# Tuning an antibody against a thioredoxin-like fold protein

The starting design was an antibody Fv that sat across a helix and neighboring loop of a thioredoxin-like fold domain-containing protein from Chloroflexota.

Target sequence: MIDLKILGYQSAQRYAVRQTVVAAERVFKNEHPDLKIVITELKDWVKIEQYTPVLSAPSLVVNEKLVCVGRFPSRDEVLGWLRSAVID

Starting design: VH: EVQLLESGGGLVQPGGSLRLSCAVSGITSNYGDMNWVRQAPGKGLEWIGIIDHEGIKQYATWAKGRFTISRDNSKNTVYLQMNSLRAEDTAVYYCARGDDDDGLADDLDLWGQGTLVTVSS VL: DIQMTQSPSSVSASVGDRVTITCQSSPSVLGDDLSWYQQKPGKAPKLLIYEADKLQSGVPSRFSGSGSGTDFTLTISSLQPEDFATYYCGGEFLEGDFLTFGGGTKVEIK

The predicted pose of the binder on its target:
């Protein structure tokens, strides 16, 4: 089981990251069809601040590990972080 | 107090183009994502697209290719460019802002009054 | 594809009645990202409920929201004359368009 959280204040930015995450998930599920990924969003300051003080752009948390801070990830980056979560 | 006012609606022929404006008034340096939503006469609400303060934009699948959202922050104005208009695009067009305080809502907490676009011969 | 089904499509009610409106989605909404809007004829929609059960500032406490996943409810505990309107749910989903609205529920005076 992998838990992925998209952190961001702006809906358009979270939506863009969401599309990237879903694209990476589709590739990842071909490799690990029995692994469940739970994708959620955090959008309020109190919840985001628990992971990062960076407020200006989206961040990504995988299994409680902050993997991407204050920038938009690529599909290949997200896929790499998902693959790393299987090994850990 | 922040207010939204749409303008630019009117009568246009099929195949024509029209640009709608959404003027944002009020004193604020903090603003949320801006959305366009339409409502055909007697029908429900239909999301068109969203744009943030940095210009990141996304569209409903049906709107891609014909509709373009843009933003001029120096004028506090968001635009909807509509091309290749059809009779089914006849609707009241609203701009709407999501709540920009603390990221508490993904919803549309502030709406303009709408502007009517009629596509007819 | 995303479907948002509101029930009933209309309801006739009297002042003081308890009114319940449902919204059923396929697939599940993302987290609790479902909102309820009120629209009166000739007016823009007005946000009532956000995040499924949170009351927007300035909205009377007779309005409440509940539900999760695929099944959501808007309740008006004691209908007032100013509540005769059309109500829409709107949701976010993991895939697809950012926002999808339900077809609306018209609340009419009996």
């Amino acid at each position: 089981m992998i838990d992925l959280k998209i952190l961001g204040y702006q809906s358009a930015q979270r939506y863009a990251v969401r599309q990237t995450v879903v694209a990476a998930e589709r590739v990842f599920k071909n490799e690990h069809p029995d692994l469940k990924i739970v994708i959620t969003e955090l959008k309020d300051w109190v919840k985001i601040e628990q992971y990062t003080p960076v407020l200006s752009a989206p961040s990504l948390v995988v299994n409680e590990k902050l993997v991407c801070v204050g920038r938009f990830p690529s599909r290949d980056e997200v896929l790499g972080w998902l693959r790393s979560a299987v090994i850990d | 107090e922040v207010q939204l006012l749409e303008s630019g609606g009117g009568l246009v022929q099929p195949g024509g183009s029209l640009r709608l404006s959404c003027a944002v008034s009020g004193i604020t340096s903090n603003y949320g994502d801006m959305n366009w939503v339409r409502q055909a006469p007697g029908k429900g609400l239909e999301w068109i697209g969203i744009i943030d303060h940095e210009g990141i934009k996304q569209y409903a699948t049906w709107a891609k290719g014909r509709f373009t959202i843009s933003r001029d922050n120096s004028k506090n104005t968001v635009y909807l460019q509509m091309n290749s208009l059809r009779a089914e695009d006849t609707a009241v067009y609203y701009c709407a802002r999501g709540d920009d305080d603390d990221g508490l809502a993904d919803d549309l907490d502030l709406w303009g009054q709408g502007t009517l676009v009629t596509v007819s011969s | 594809d995303i479907q948002m089904t509101q029930s009933p499509s209309s309801v006739s009610a009297s002042v003081g009645d308890r009114v319940t409106i449902t919204c059923q989605s396929s697939p599940s909404v993302l987290g609790d990202d479902l909102s309820w809007y009120q629209q009166k004829p000739g007016k823009a929609p007005k946000l009532l409920i956000y995040e499924a059960d949170k009351l927007q500032s300035g909205v009377p406490s007779r309005f409440s929201g509940s539900g999760s996943g695929t099944d959501f409810t808007l309740t008006i505990s004691s209908l007032q004359p100013e509540d005769f309107a059309t109500y829409y749910c709107g949701g976010e989903f993991l895939e697809g368009d950012f926002l999808t609205f339900g077809g609306g529920t018209k609340v009419e005076i009996k």

Numbering runs sequentially along each chain, and antibody residues are marked heavy or light. Heavy CDR-H1 and CDR-H2 covered target Q10 to Q13, while light CDR-L3 followed the helix from target Y15 to R26. Acidic residues on both chains met target R14, R18, R26 and K43.

All structures here were modeled, so every effect on binding is a prediction. Each variant was built from and compared with the incumbent, the best design so far.

## Heavy D33E and light F98T

The form with heavy D33E and light F98T was predicted to grip the target far less tightly. Heavy D33 had hydrogen-bonded to the backbone of target S11 and A12, and light F98 had rested against target S11 and Y15. No reliable pose emerged to separate the two effects.

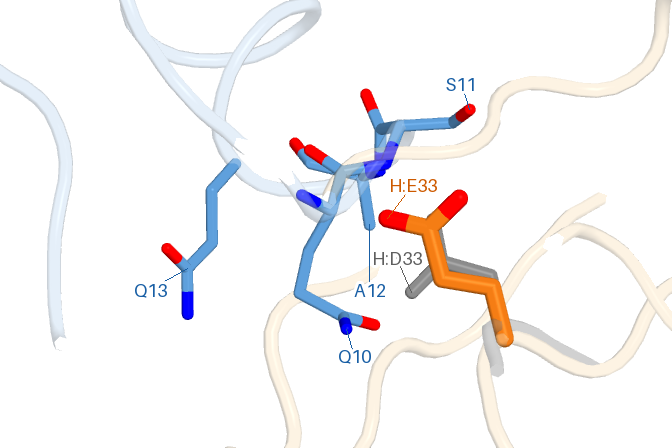
Heavy D33E overlaid on the earlier pose near target Q10 to Q13, with the old side chain gray, the new one orange and target residues blue. Here and below, any dashes link polar atoms that lie close in one sampled model; only those that persist from model to model count as bonds in the text.

## Heavy D52S and heavy D106I

The binder with heavy D52S and D106I fell far below the incumbent in predicted binding. Heavy D52 had hydrogen-bonded to target Q13, and heavy D106 had formed salt bridges with target R14 and K43. Both charges were removed, and the model could not place the variant confidently.

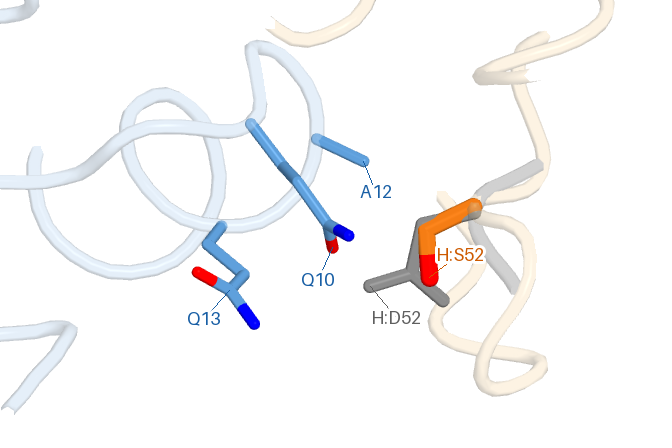
Heavy D52S beside target Q10, A12 and Q13.

## Heavy D33E and heavy I56T

Introduced together, heavy D33E and I56T improved predicted affinity, and both were carried forward. The longer glutamate kept the backbone hydrogen bonds, added one to target S11 and packed against target Q10 and S11. Heavy T56 left target F72 for A12 and Q13, while heavy E54 gained a hydrogen bond to target Q13. Extra reach plausibly helped, though either mutation could have driven the gain.

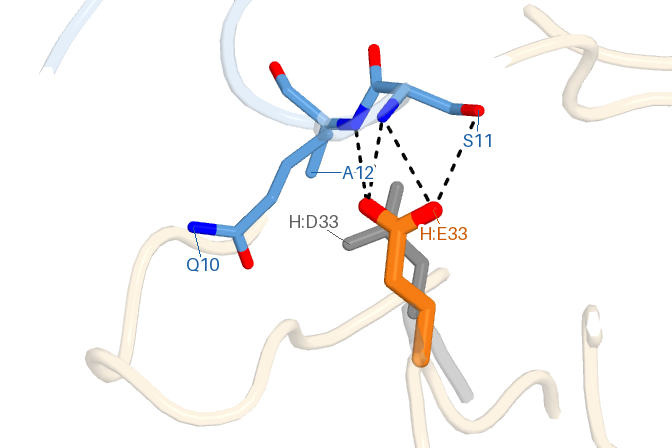
Heavy D33E beside target Q10, S11 and A12.

## Heavy D102Y and heavy A105G

Upon heavy D102Y and A105G, the complex was predicted to form about as readily. Heavy D102 had only grazed target D44, whereas tyrosine leaned on target W45. Glycine lost heavy A105's backbone hydrogen bond to target S11. The exchange brought no net benefit, and the incumbent stayed.

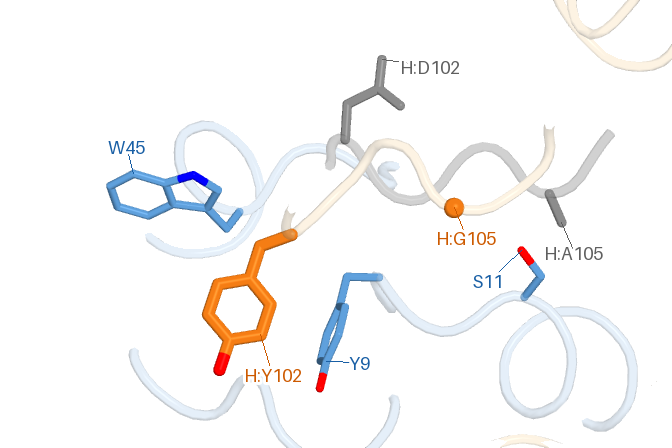
Heavy D102Y and A105G near target Y9, S11 and W45, with the old binder overlaid on the new pose.

## Heavy D52E

The heavy D52E form gripped far less tightly in the model. Glutamate still hydrogen-bonded to target Q13, but heavy H53 and E54 lost their hydrogen bonds to target Q10 and Q13, respectively. With charge unchanged, the extra methylene probably disturbed a closely fitted loop.

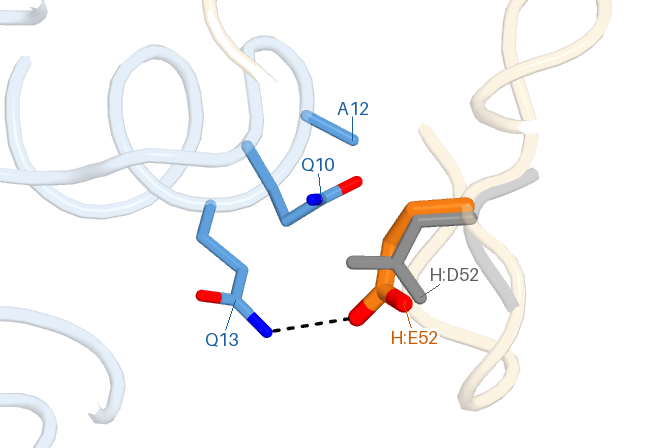
Heavy D52E beside target Q10, A12 and Q13.

## Heavy H53T

The binder with heavy H53T was predicted to outbind the incumbent and replaced it. Like histidine, threonine packed against target Q10 and hydrogen-bonded to it, but it added a backbone hydrogen bond. The smaller side chain may have let the loop settle closer.

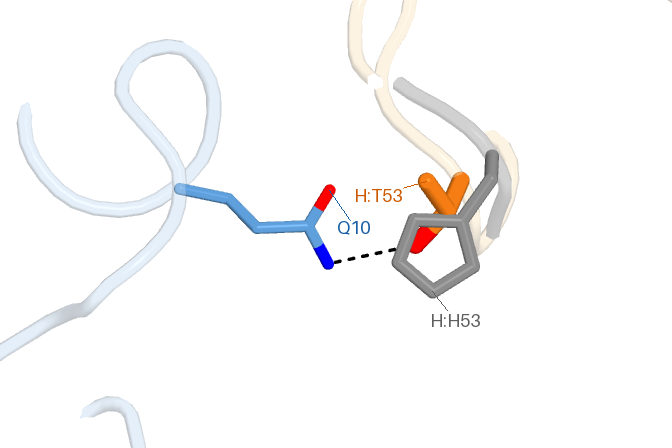
Heavy H53T beside target Q10.

## Light L94H and light F98I

Light L94H and F98I together severely compromised predicted affinity. Light L94 had nestled among target R18, V22 and I39; histidine instead touched target E41 and made a backbone hydrogen bond to R18. Light I98 still packed against target S11 and Y15 but lost the backbone bond to Y15. Leaving the hydrophobic patch was a plausible cost, though not an isolated one.

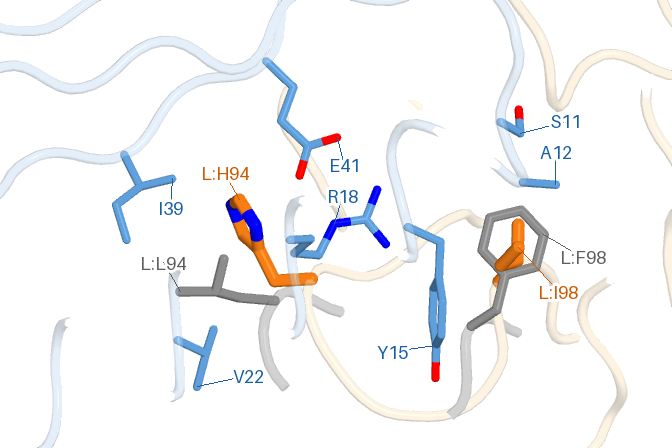
Light L94H and F98I among target S11, Y15, R18, V22, I39 and E41.

## Heavy E54H and light E92T

Upon heavy E54H and light E92T, the modeled complex formed far less readily. Heavy E54 had hydrogen-bonded to target Q13, and light E92 had paired with target R18. Losing these carboxylates may have mattered, but there was no dependable pose to inspect.

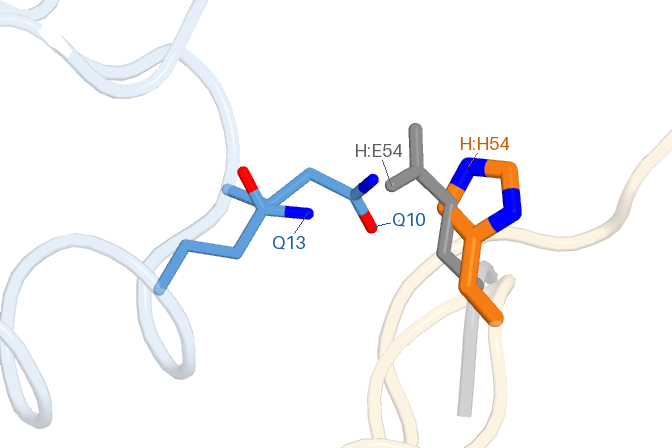
Heavy E54H overlaid on the earlier pose near target Q10 and Q13.

## Heavy Q58F

The heavy Q58F form was expected to grip less tightly. Phenylalanine touched target A12, Y15 and A16, just as glutamine had. However, heavy D52 lost its hydrogen bond to target Q13, and heavy T56 lost its packing, suggesting that the ring displaced its neighbors.

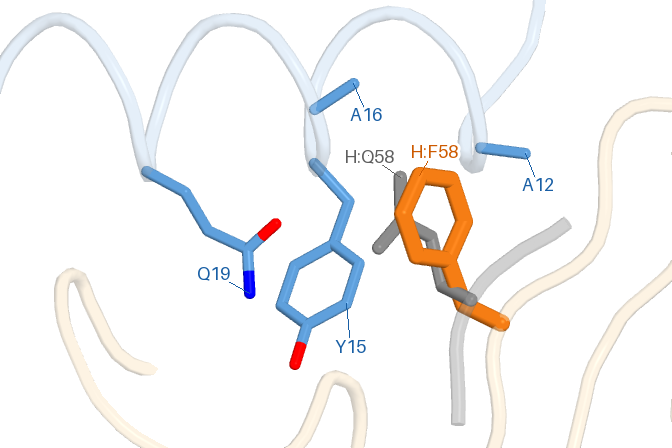
Heavy Q58F beside target A12, Y15, A16 and Q19.

## Light F98L

The binder with light F98L roughly matched the incumbent in predicted binding and was not adopted. Leucine preserved packing against target S11 and Y15 without the backbone bond to Y15. Heavy Q58 gained a hydrogen bond to target A12's backbone as heavy E33 lost one to target S11. An aromatic ring appeared dispensable here.

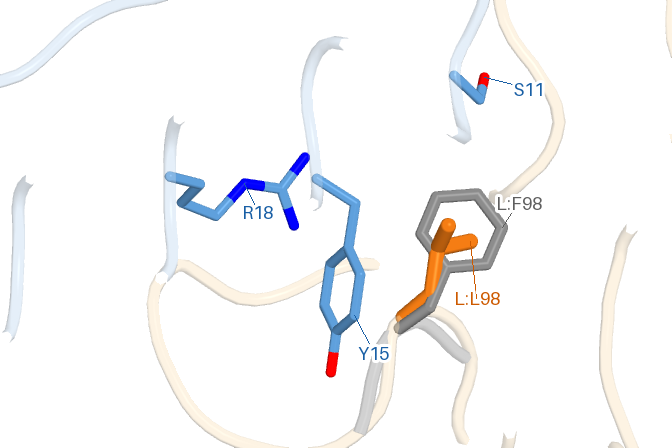
Light F98L beside target S11, Y15 and R18.

## Heavy D52T

Introduced alone, heavy D52T sharply reduced predicted affinity. Threonine retained contact with target A12 but lost Q10 and the hydrogen bond to Q13. Heavy T53 also lost its backbone bond to target Q10. Aspartate's short carboxylate seemed to organize the surrounding contacts.

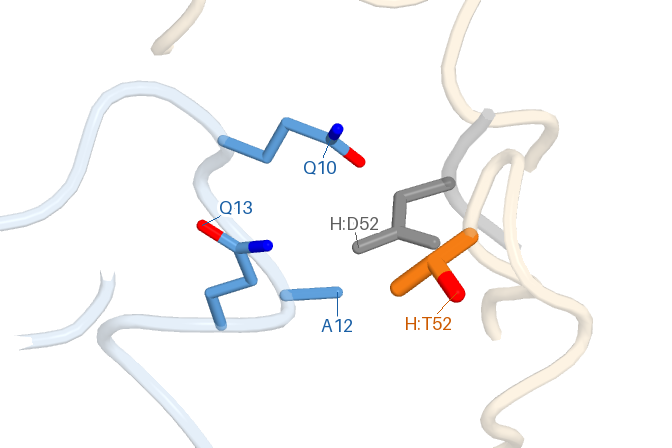
Heavy D52T beside target Q10, A12 and Q13.

## Heavy T56N, heavy D100Y and light E92D

Upon heavy T56N, heavy D100Y and light E92D, the complex was predicted to form more readily, making this the new incumbent. Light D92 kept the salt bridge to target R18 and added one to K43, although it remained near the like-charged target E41. Heavy N56 moved from target A12 and Q13 to F72, and heavy position 100 made no lasting contact before or after.

Nearby, heavy Q58 gained a hydrogen bond to target Q19, while light G96 lost one to target Y15. The second salt bridge was an appealing explanation, but no mutation was tested alone.

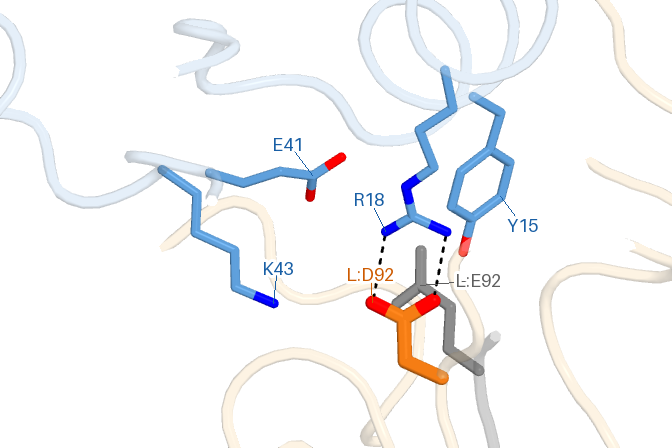
Light E92D beside target Y15, R18, E41 and K43.

## Heavy D52N, heavy D102F and light E95W

The form with heavy D52N, heavy D102F and light E95W had a far weaker predicted grip. It gave up the carboxylates facing target Q13 (heavy D52) and R26 (light E95); heavy D102 had only brushed target K43. Without a trustworthy pose, the cause remained open.

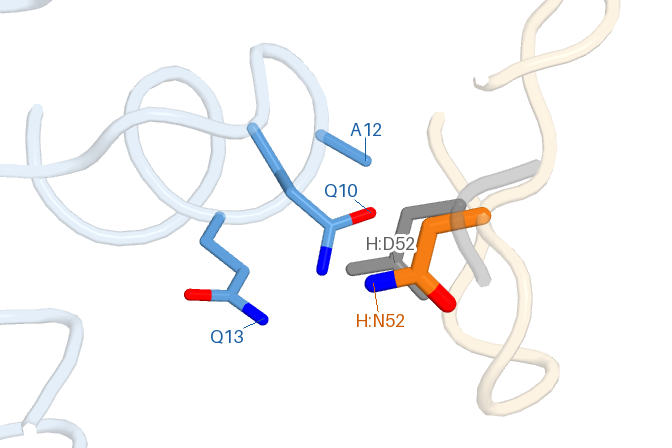
Heavy D52N overlaid on the earlier pose near target Q10, A12 and Q13.

## Heavy I50Y, heavy D102F and light L30I

The binder with heavy I50Y, heavy D102F and light L30I was predicted to underperform the incumbent badly. Heavy I50 had fitted against target A12 and Y15, and light L30 against target R18 and E41, while heavy D102 was peripheral. Tyrosine may have crowded the interface, but no convincing pose was found.

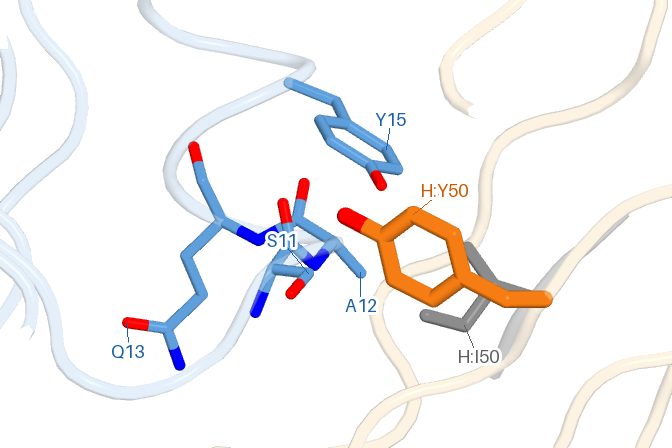
Heavy I50Y overlaid on the earlier pose near target S11, A12, Q13 and Y15.

## Heavy D52I, light L94E and light F98Y

Heavy D52I, light L94E and light F98Y together greatly lowered predicted affinity. The pose shifted: heavy I52 traded target Q10, A12 and Q13 for A16 and F72, and light E94 lost the hydrophobic patch. Light Y98 gained hydrogen bonds to target S11, A12 and Y15, which apparently could not offset these losses and heavy E33's separation from target S11.

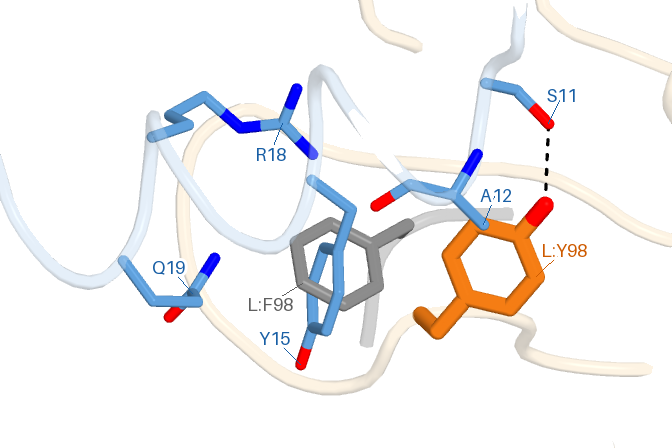
Light F98Y beside target S11, A12, Y15, R18 and Q19.

## Light Q56H and light F98L

Upon light Q56H and F98L, the modeled complex formed about as readily, and the incumbent stayed. Light position 56 had no stable target contact in either form. Light L98 kept target Y15 and exchanged R18 and Q19 for S11, again suggesting that leucine could stand in for phenylalanine.

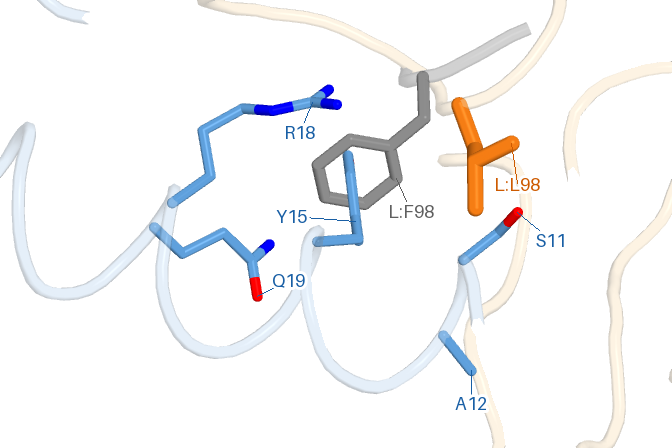
Light F98L beside target S11, A12, Y15, R18 and Q19.

## Heavy D52E, heavy D102N and light L94F

The form with heavy D52E, heavy D102N and light L94F was computed to grip far less tightly, and its placement was uncertain. Heavy D52E had already been costly alone. The result therefore said little about peripheral heavy position 102, or whether phenylalanine could fit against target V22 and I39.

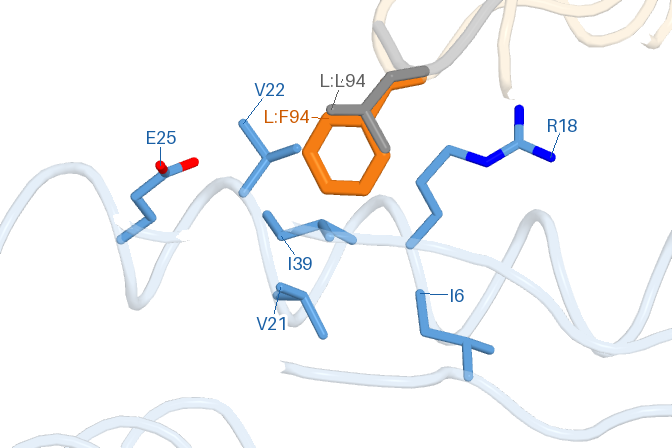
Light L94F near target R18, V21, V22 and I39.

## Heavy A105G

The binder with heavy A105G about matched the incumbent in predicted binding and was not kept. Alanine had scarcely reached target S11, and glycine made no consistent contact, so the methyl group seemed to contribute little.

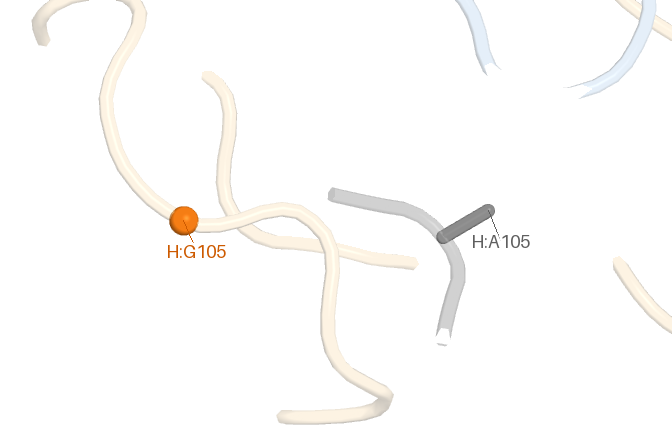
Heavy A105G with the old binder overlaid on the new pose and no target residue close enough to draw.

## The resulting design

The best design carried heavy D33E, H53T, I56N and D100Y with light E92D. It was predicted to bind far better than the start, through a confidently modeled interface.

Final design: VH: EVQLLESGGGLVQPGGSLRLSCAVSGITSNYGEMNWVRQAPGKGLEWIGIIDTEGNKQYATWAKGRFTISRDNSKNTVYLQMNSLRAEDTAVYYCARGDYDDGLADDLDLWGQGTLVTVSS VL: DIQMTQSPSSVSASVGDRVTITCQSSPSVLGDDLSWYQQKPGKAPKLLIYEADKLQSGVPSRFSGSGSGTDFTLTISSLQPEDFATYYCGGDFLEGDFLTFGGGTKVEIK

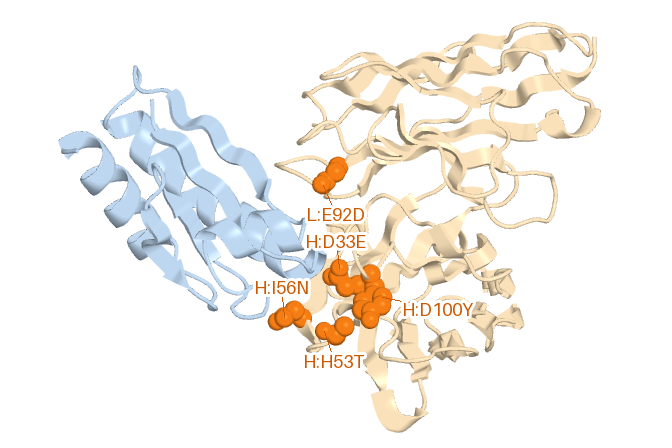
The whole final complex, with the target pale blue, the binder pale orange and side chains that differ from the start as orange spheres.

## What this target wants

The predictions favored closely fitted polar residues around target Q10 to Q13: glutamate at heavy 33, threonine at heavy 53 and, above all, aspartate at heavy 52. Every variant replacing that aspartate fared far worse, including two single mutations.

Along the helix, the favored design placed hydrophobic side chains at heavy 50 and light 98 against target Y15, and leucine at light 94 against target V22 and I39. Light 98 accepted phenylalanine or leucine. Acids at light 33, 92 and 95 complemented target K43, R18 and R26, although their individual contributions were not isolated.

The predictions argued against phenylalanine at heavy 58 and, less directly, against bulk at heavy 50, polar residues at light 94 and removal of the paired acids. Changes at heavy 102 and 105 offered no evident gain. New contacts were not enough when neighboring hydrogen bonds were lost to make room for them.